The nanobody covers a surface of TusB, a sulfurtransferase complex subunit from Rheinheimera, made up of a loop with acidic residues, a hydrophobic patch and a largely polar stretch of helices.

Target sequence: MQNIHFPLLLVYAGSDELLALPDLSALLQFLAQPQLLVYGADTLIDSAGLQWNLDAEHRLSETGRIWSLHELTLLVQRHFFAQDQCCASKIAAADIPALISLVQQDAEANA

Starting nanobody, numbered sequentially rather than by an antibody scheme: QVQLVESGGGLVQSGDSLRLSCTASGRITSFRVVGWYRQAPGKRRELVADIFSNGRTNYADSVKGRFTISRDNTKDTVYLQMNSLKPEDTAVYYCNAYRLHYKKDYWGKGTQVTVSS

In silico complex, binder last:
Amino acid sequence: MQNIHFPLLLVYAGSDELLALPDLSALLQFLAQPQLLVYGADTLIDSAGLQWNLDAEHRLSETGRIWSLHELTLLVQRHFFAQDQCCASKIAAADIPALISLVQQDAEANA
Amino acid sequence: QVQLVESGGGLVQSGDSLRLSCTASGRITSFRVVGWYRQAPGKRRELVADIFSNGRTNYADSVKGRFTISRDNTKDTVYLQMNSLKPEDTAVYYCNAYRLHYKKDYWGKGTQVTVSS
């Protein structure tokens, strides 16, 4: 796989919702659900902070944007705030992988 | 706790218009897609229209050109404008919202639309 660093965050335009993809298997399972894809609108952010676009043919390409831990923390806080979770403004982690893991843990605990 | 509340249903005559509203108790931006389904007596529930958070829309063939779905994020509300109503549009209309993060659908209780000849 094209130098992409797991875990990933899936970011969807116009939504505060995030999806954590912990490994290649999770990414492939997501890609197998075409009814959930919005043709070229989904964006991935990897554990190095690199942004990737996903085109309609499921090809990944780097956008050149690099996200800081601070920027990603704000994004994750918005995700939890939109779900009426209390203390969303206090959510933080030591690094990007740990931050993405918080999103994954919430999804697993509440699925 | 997610609650979806539909409103705007009623009894109208063929050719009339109605506007349905679906208001979420939380932020509408927490859903990947929000849409309207309908179910007439003895029939399966069918998709009428949906709108994704990026503004993309889909419509059932039977309503294309007559119905328009839209959303207002500041009011956490999705609208279905129903024009040129026909007796065949008579059904209970349900709001549905989907969260990809939890892989869960949420449903409203429905609002009745009845179109007389």

CDR1 reaches from the target's S15 and D16 to its A82, CDR2 lies against Y12, A13 and V38, and CDR3 runs past E17 to the helices around Q83 and D106. All structures and binding outcomes here are computed, and none has been measured. Every change is in the nanobody, and each mutant is compared with the baseline, the best design so far.

We begin with S30G+F52M+R56K. S30 in CDR1 rests on the target's A82, while F52 and R56 in CDR2 lie against its V38. Predicted affinity decreases. G30 makes a backbone hydrogen bond to the target's Q83, but M52 only grazes Q35 and K56 finds no stable partner, so lost CDR2 packing may be the cost.

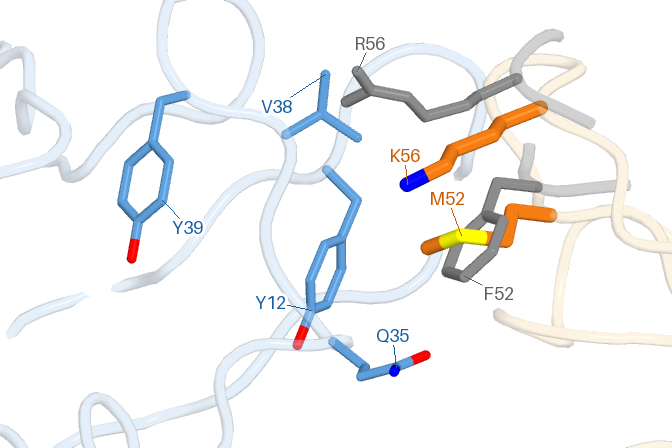
F52M and R56K near the target's Q35 and V38, with old side chains gray, new ones orange and target residues blue. Only one of the repeated predictions is pictured each time, with dashes for its possible hydrogen bonds; the text goes by what most predictions agree on, which may be fewer bonds.

F31Y adds a hydroxyl to a CDR1 ring that just brushes the target's S15 and E17. The change is computed to be favorable and enters the baseline. Y31 itself hardly meets the target, but the backbones of nanobody G26 and R27 gain hydrogen bonds to target D84 and A82, suggesting an indirect effect on how the loop sits.

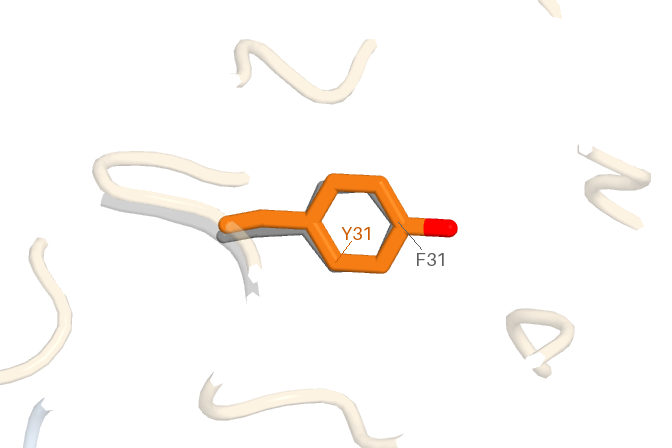
F31Y, with no target residue close enough to be drawn.

Y31H+N54Y alters that same ring along with N54, a CDR2 residue touching the target's A13 and V38. This mutant underperforms badly in silico. No reliable binding mode emerges, so crowding by Y54 is only a guess.

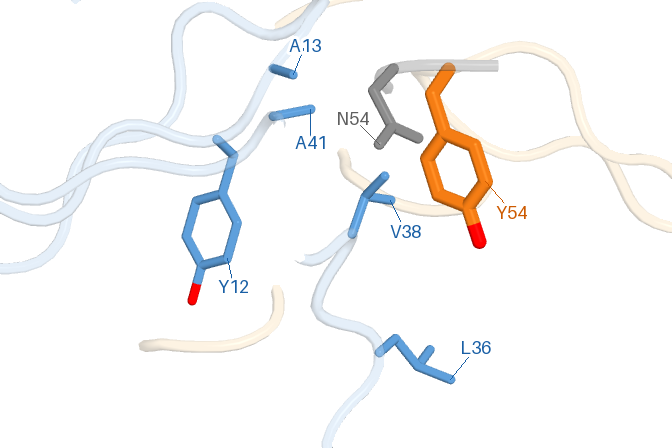
N54Y near the target's Y12, A13 and V38.

S30F+L100P replaces the serine beside the target's A82 and a CDR3 leucine that contacts target L19 and F30 and hydrogen-bonds to E17 through its backbone. Predicted affinity falls steeply, and the model cannot place the nanobody convincingly. Proline has no backbone NH to donate and phenylalanine adds considerable bulk; either could be responsible.

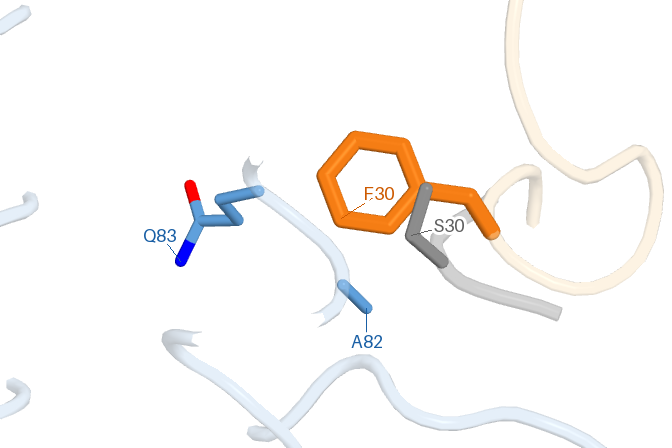
S30F beside the target's A82 and Q83.

In G26S+Y102N, the CDR1 glycine has a backbone bond to the target's D84. The CDR3 tyrosine hydrogen-bonds to Q83, Q85 and D106 and lies against A107 and N110. The pair is predicted to impair binding. S26 loses its bond and N102 keeps only A107, probably because asparagine is too short to span these helices.

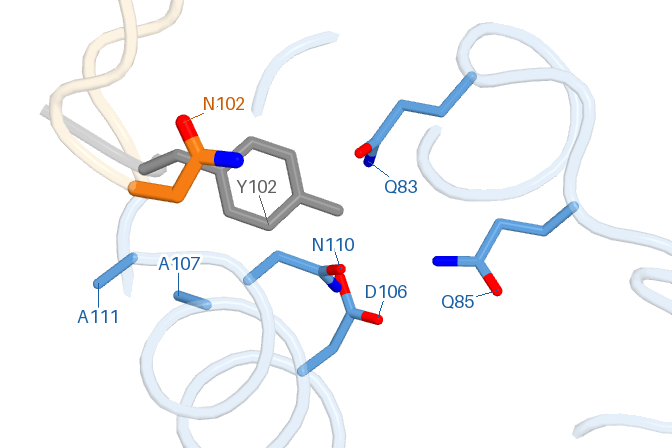
Y102N among the target's Q83, Q85, D106, A107 and N110.

S30H+R56V changes the residues leaning on the target's A82 and V38, respectively. It is computed to be unfavorable. H30 hydrogen-bonds to the A82 backbone, but nanobody G26, R27 and T29 all lose backbone bonds, as though CDR1 were displaced, and V56 scarcely reaches the target.

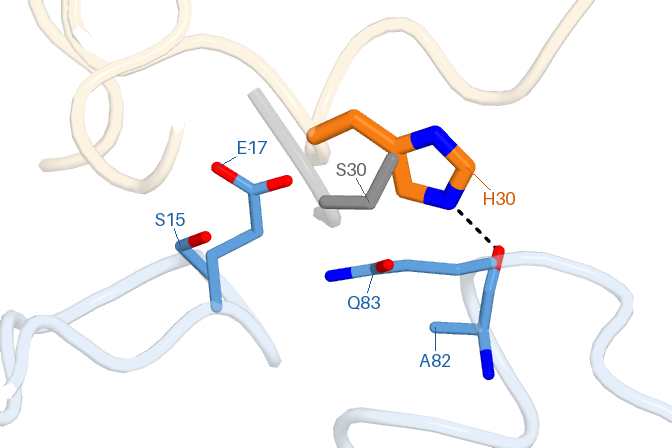
S30H near the target's A82 and Q83.

H101S shrinks a CDR3 histidine that hydrogen-bonds to the target's E17, L18 and D106 and touches H79, V103 and A107. Predicted affinity is essentially unchanged, and the baseline stands. Serine keeps the backbone bond to E17 and adds another through its hydroxyl, which may offset the lost ring contacts.

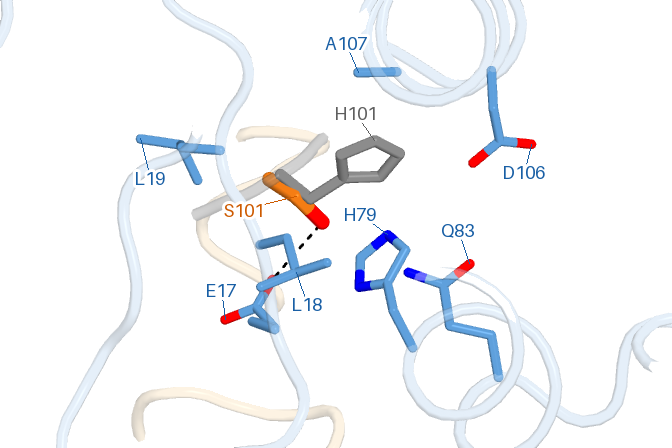
H101S with the target's E17, L18, H79 and D106.

R32S+N54T takes out a CDR1 arginine that lies on the target's Y12, bonds to the L36 backbone and forms a salt bridge with D42, plus the asparagine against A13 and V38. The mutant outperforms in silico and becomes the baseline. S32 retains Y12 and hydrogen-bonds to E17 through both backbone and side chain, while T54 makes little contact. Nanobody F52 and Y98 now meet the target's L37, so the interface may have settled differently, though neither change can be credited alone.

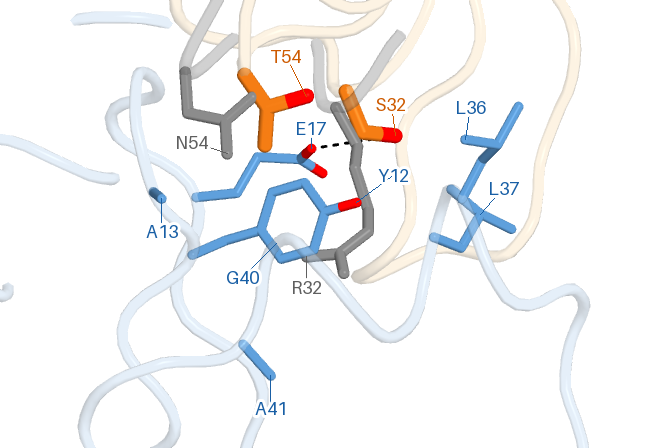
R32S and N54T near the target's Y12, A13, E17 and L37.

V33I+R99K+K103H involves V33, in faint contact with the target's L37, and two CDR3 residues, R99 against Q83 and K103 skimming Q33. The set is computed to be strongly unfavorable. K99 hydrogen-bonds to Q83, but I33 and H103 have no lasting contacts. CDR1 also loses bonds to the target's A82 and D84, which may contribute.

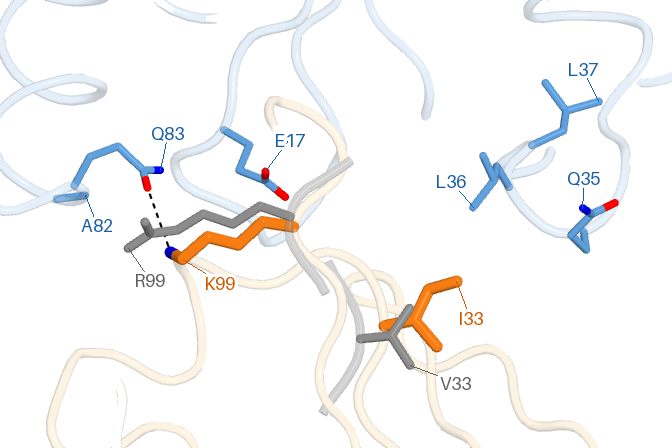
R99K and V33I near the target's Q83 and L37.

In R27I+F52Y, the arginine packs against the target's A82 and shares a backbone bond with it, and the phenylalanine covers L36 and L37. Predicted affinity drops sharply. I27 keeps the packing without the bond, and Y52 holds only L36. A hydroxyl may suit this leucine patch poorly, but the two effects cannot be separated.

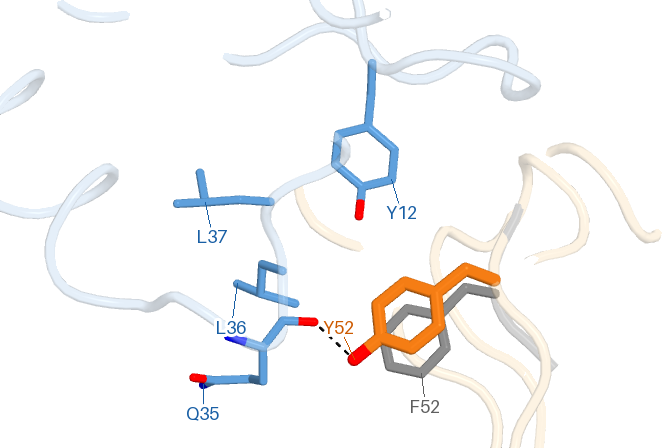
F52Y against the target's L36 and L37.

Y31F+Y102N restores the original ring at a site that grazes the target's S15 and E17, and replaces the tyrosine bonded to Q83 and D106. The combination underperforms in silico. F31 remains peripheral, while N102 touches A107 and N110 but makes neither hydrogen bond. Two setbacks now share Y102N, which points toward the tyrosine mattering.

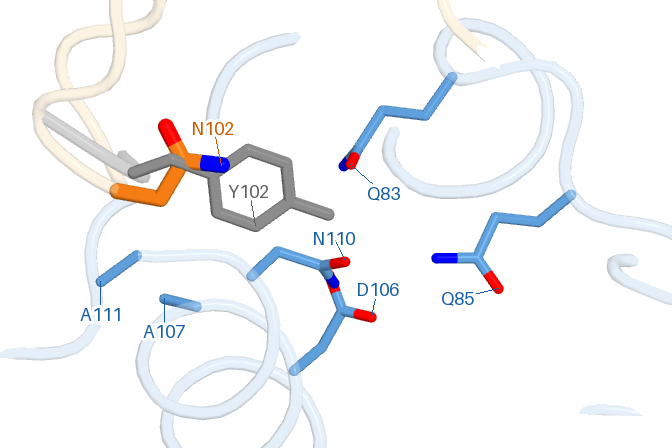
Y102N with the target's Q83, D106, A107 and N110.

Y31W, on its own, enlarges the ring at the edge of the target's S15 and E17. It is predicted to impair binding severely. Its own contacts stay just as faint and do not explain this. Nanobody F52 and Y98 both leave the target's L37, hinting at a wider shift.

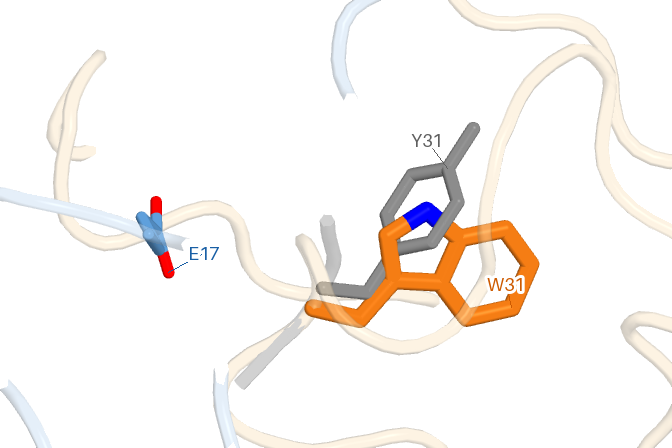
Y31W near the target's E17.

S30W+S53V+R56Y replaces S30 at the target's A82, R56 on its L36 and Y39, and S53, a CDR2 residue that bonds to the A13 backbone and nestles against G14 and S15. Computed affinity decreases greatly, and no credible complex is found. Valine cannot make the serine's side-chain bond, and the new rings may not fit.

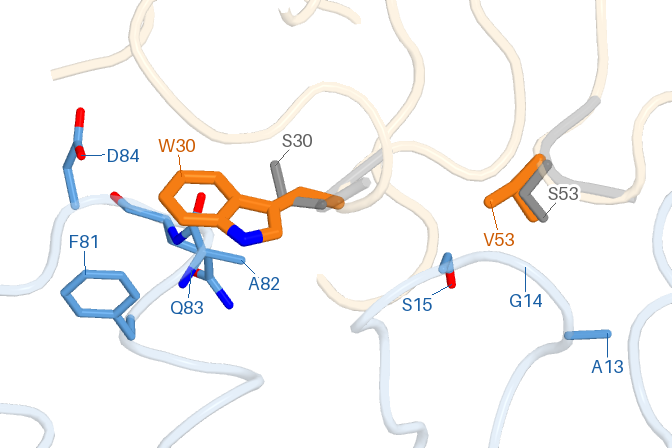
S53V and S30W, laid onto the earlier design's pose, near the target's A13, G14, S15 and A82.

S30L changes only the serine on the target's A82. It is computed to be highly unfavorable. Leucine touches both A82 and Q83, yet nanobody G26, R27 and S32 lose backbone bonds to the target. A larger side chain here probably pushes CDR1 out of position.

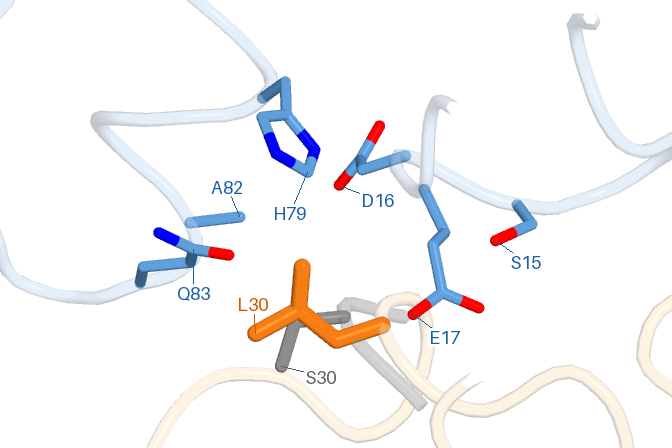
S30L between the target's E17, A82 and Q83.

Y31F+R56H+H101S combines the ring skirting the target's S15 and E17, the arginine on L36 and Y39, and the histidine now bonded to E17 and Q83 and touching H79. Predicted affinity increases, and all three changes join the baseline. H56 keeps L36, S101 keeps both bonds to E17, and nanobody T29 and S30 gain packing on target D16 and Q83. Earlier, H101S was neutral and tyrosine was preferred at 31, so the gain may come from R56H or from the new context.

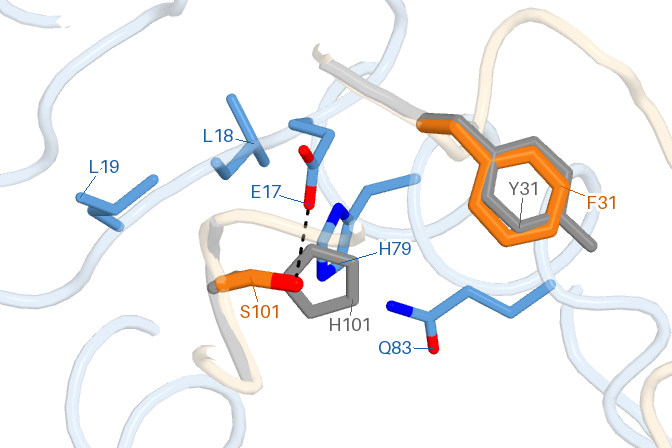
H101S and Y31F near the target's E17, H79 and Q83.

S53Y+L100A swaps the serine bonded to the target's A13 backbone and the leucine set against its Y12, L19 and F30. The mutant underperforms by a wide margin in silico. Y53 reaches the target's D42 but gives up the A13 bond, and A100 no longer touches L19 or F30. The new hydrogen bond apparently cannot make up for these losses.

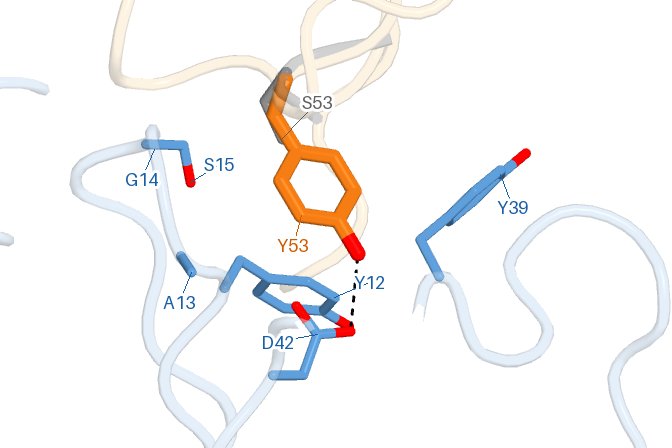
S53Y among the target's Y12, A13, S15 and D42.

S53Q+S101A replaces two serines whose hydroxyls bond to the target's A13 backbone and E17, respectively. The pair is predicted to weaken binding substantially. Q53 bonds to S15 instead, and A101 keeps only the backbone bond to E17. Either lost hydroxyl could account for the drop.

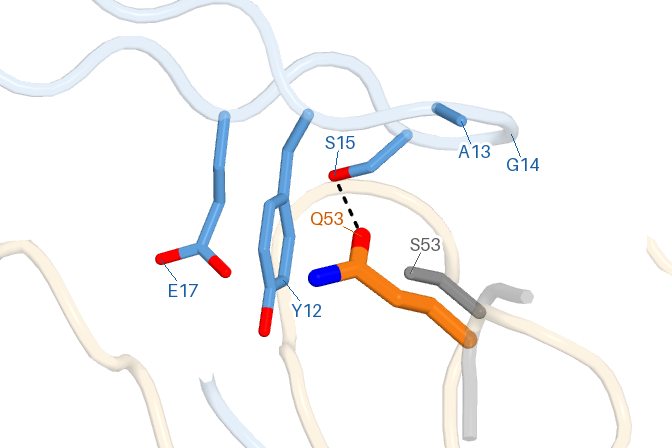
S53Q beside the target's Y12, A13 and S15.

The best design is therefore the starting nanobody with R32S+N54T+R56H+H101S, position 31 having returned to phenylalanine. Its predicted binding is far better than that of the start, and its interface is modelled with confidence.

Final sequence: QVQLVESGGGLVQSGDSLRLSCTASGRITSFSVVGWYRQAPGKRRELVADIFSTGHTNYADSVKGRFTISRDNTKDTVYLQMNSLKPEDTAVYYCNAYRLSYKKDYWGKGTQVTVSS

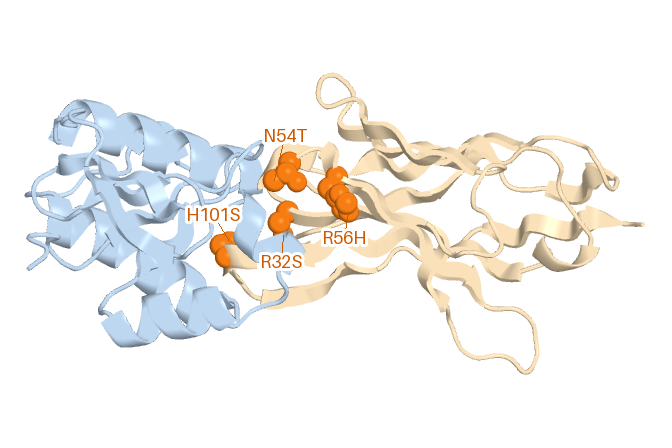
The final complex, with TusB pale blue, the nanobody pale orange and the side chains that differ from the start as orange spheres.

Against this target, the predictions favor small polar residues along the loop from Y12 to E17. Nanobody S32 and S101 hydrogen-bond to E17, S53 to the A13 backbone and T29 to D16. The hydrophobic surface appears to want nonpolar packing, with nanobody L100 on the target's Y12, L19 and F30, and F52, H56 and Y98 on its L36 and L37 patch. The helices seem to suit a long aromatic with a polar tip, as nanobody Y102 provides between Q83 and N110.

The predictions also favor keeping serine at nanobody position 30, with R27 bonded to the target's A82, and phenylalanine or tyrosine at 31. Leucine at 30 and tryptophan at 31 are the clearest things to avoid, since each is very costly alone. Replacing S53, F52, L100 or Y102 also looks unwise, although those changes were only tried alongside others. The starting salt bridge to the target's D42 appears dispensable, and a new contact is no guarantee of better predicted binding when the CDR1 backbone loses its hold.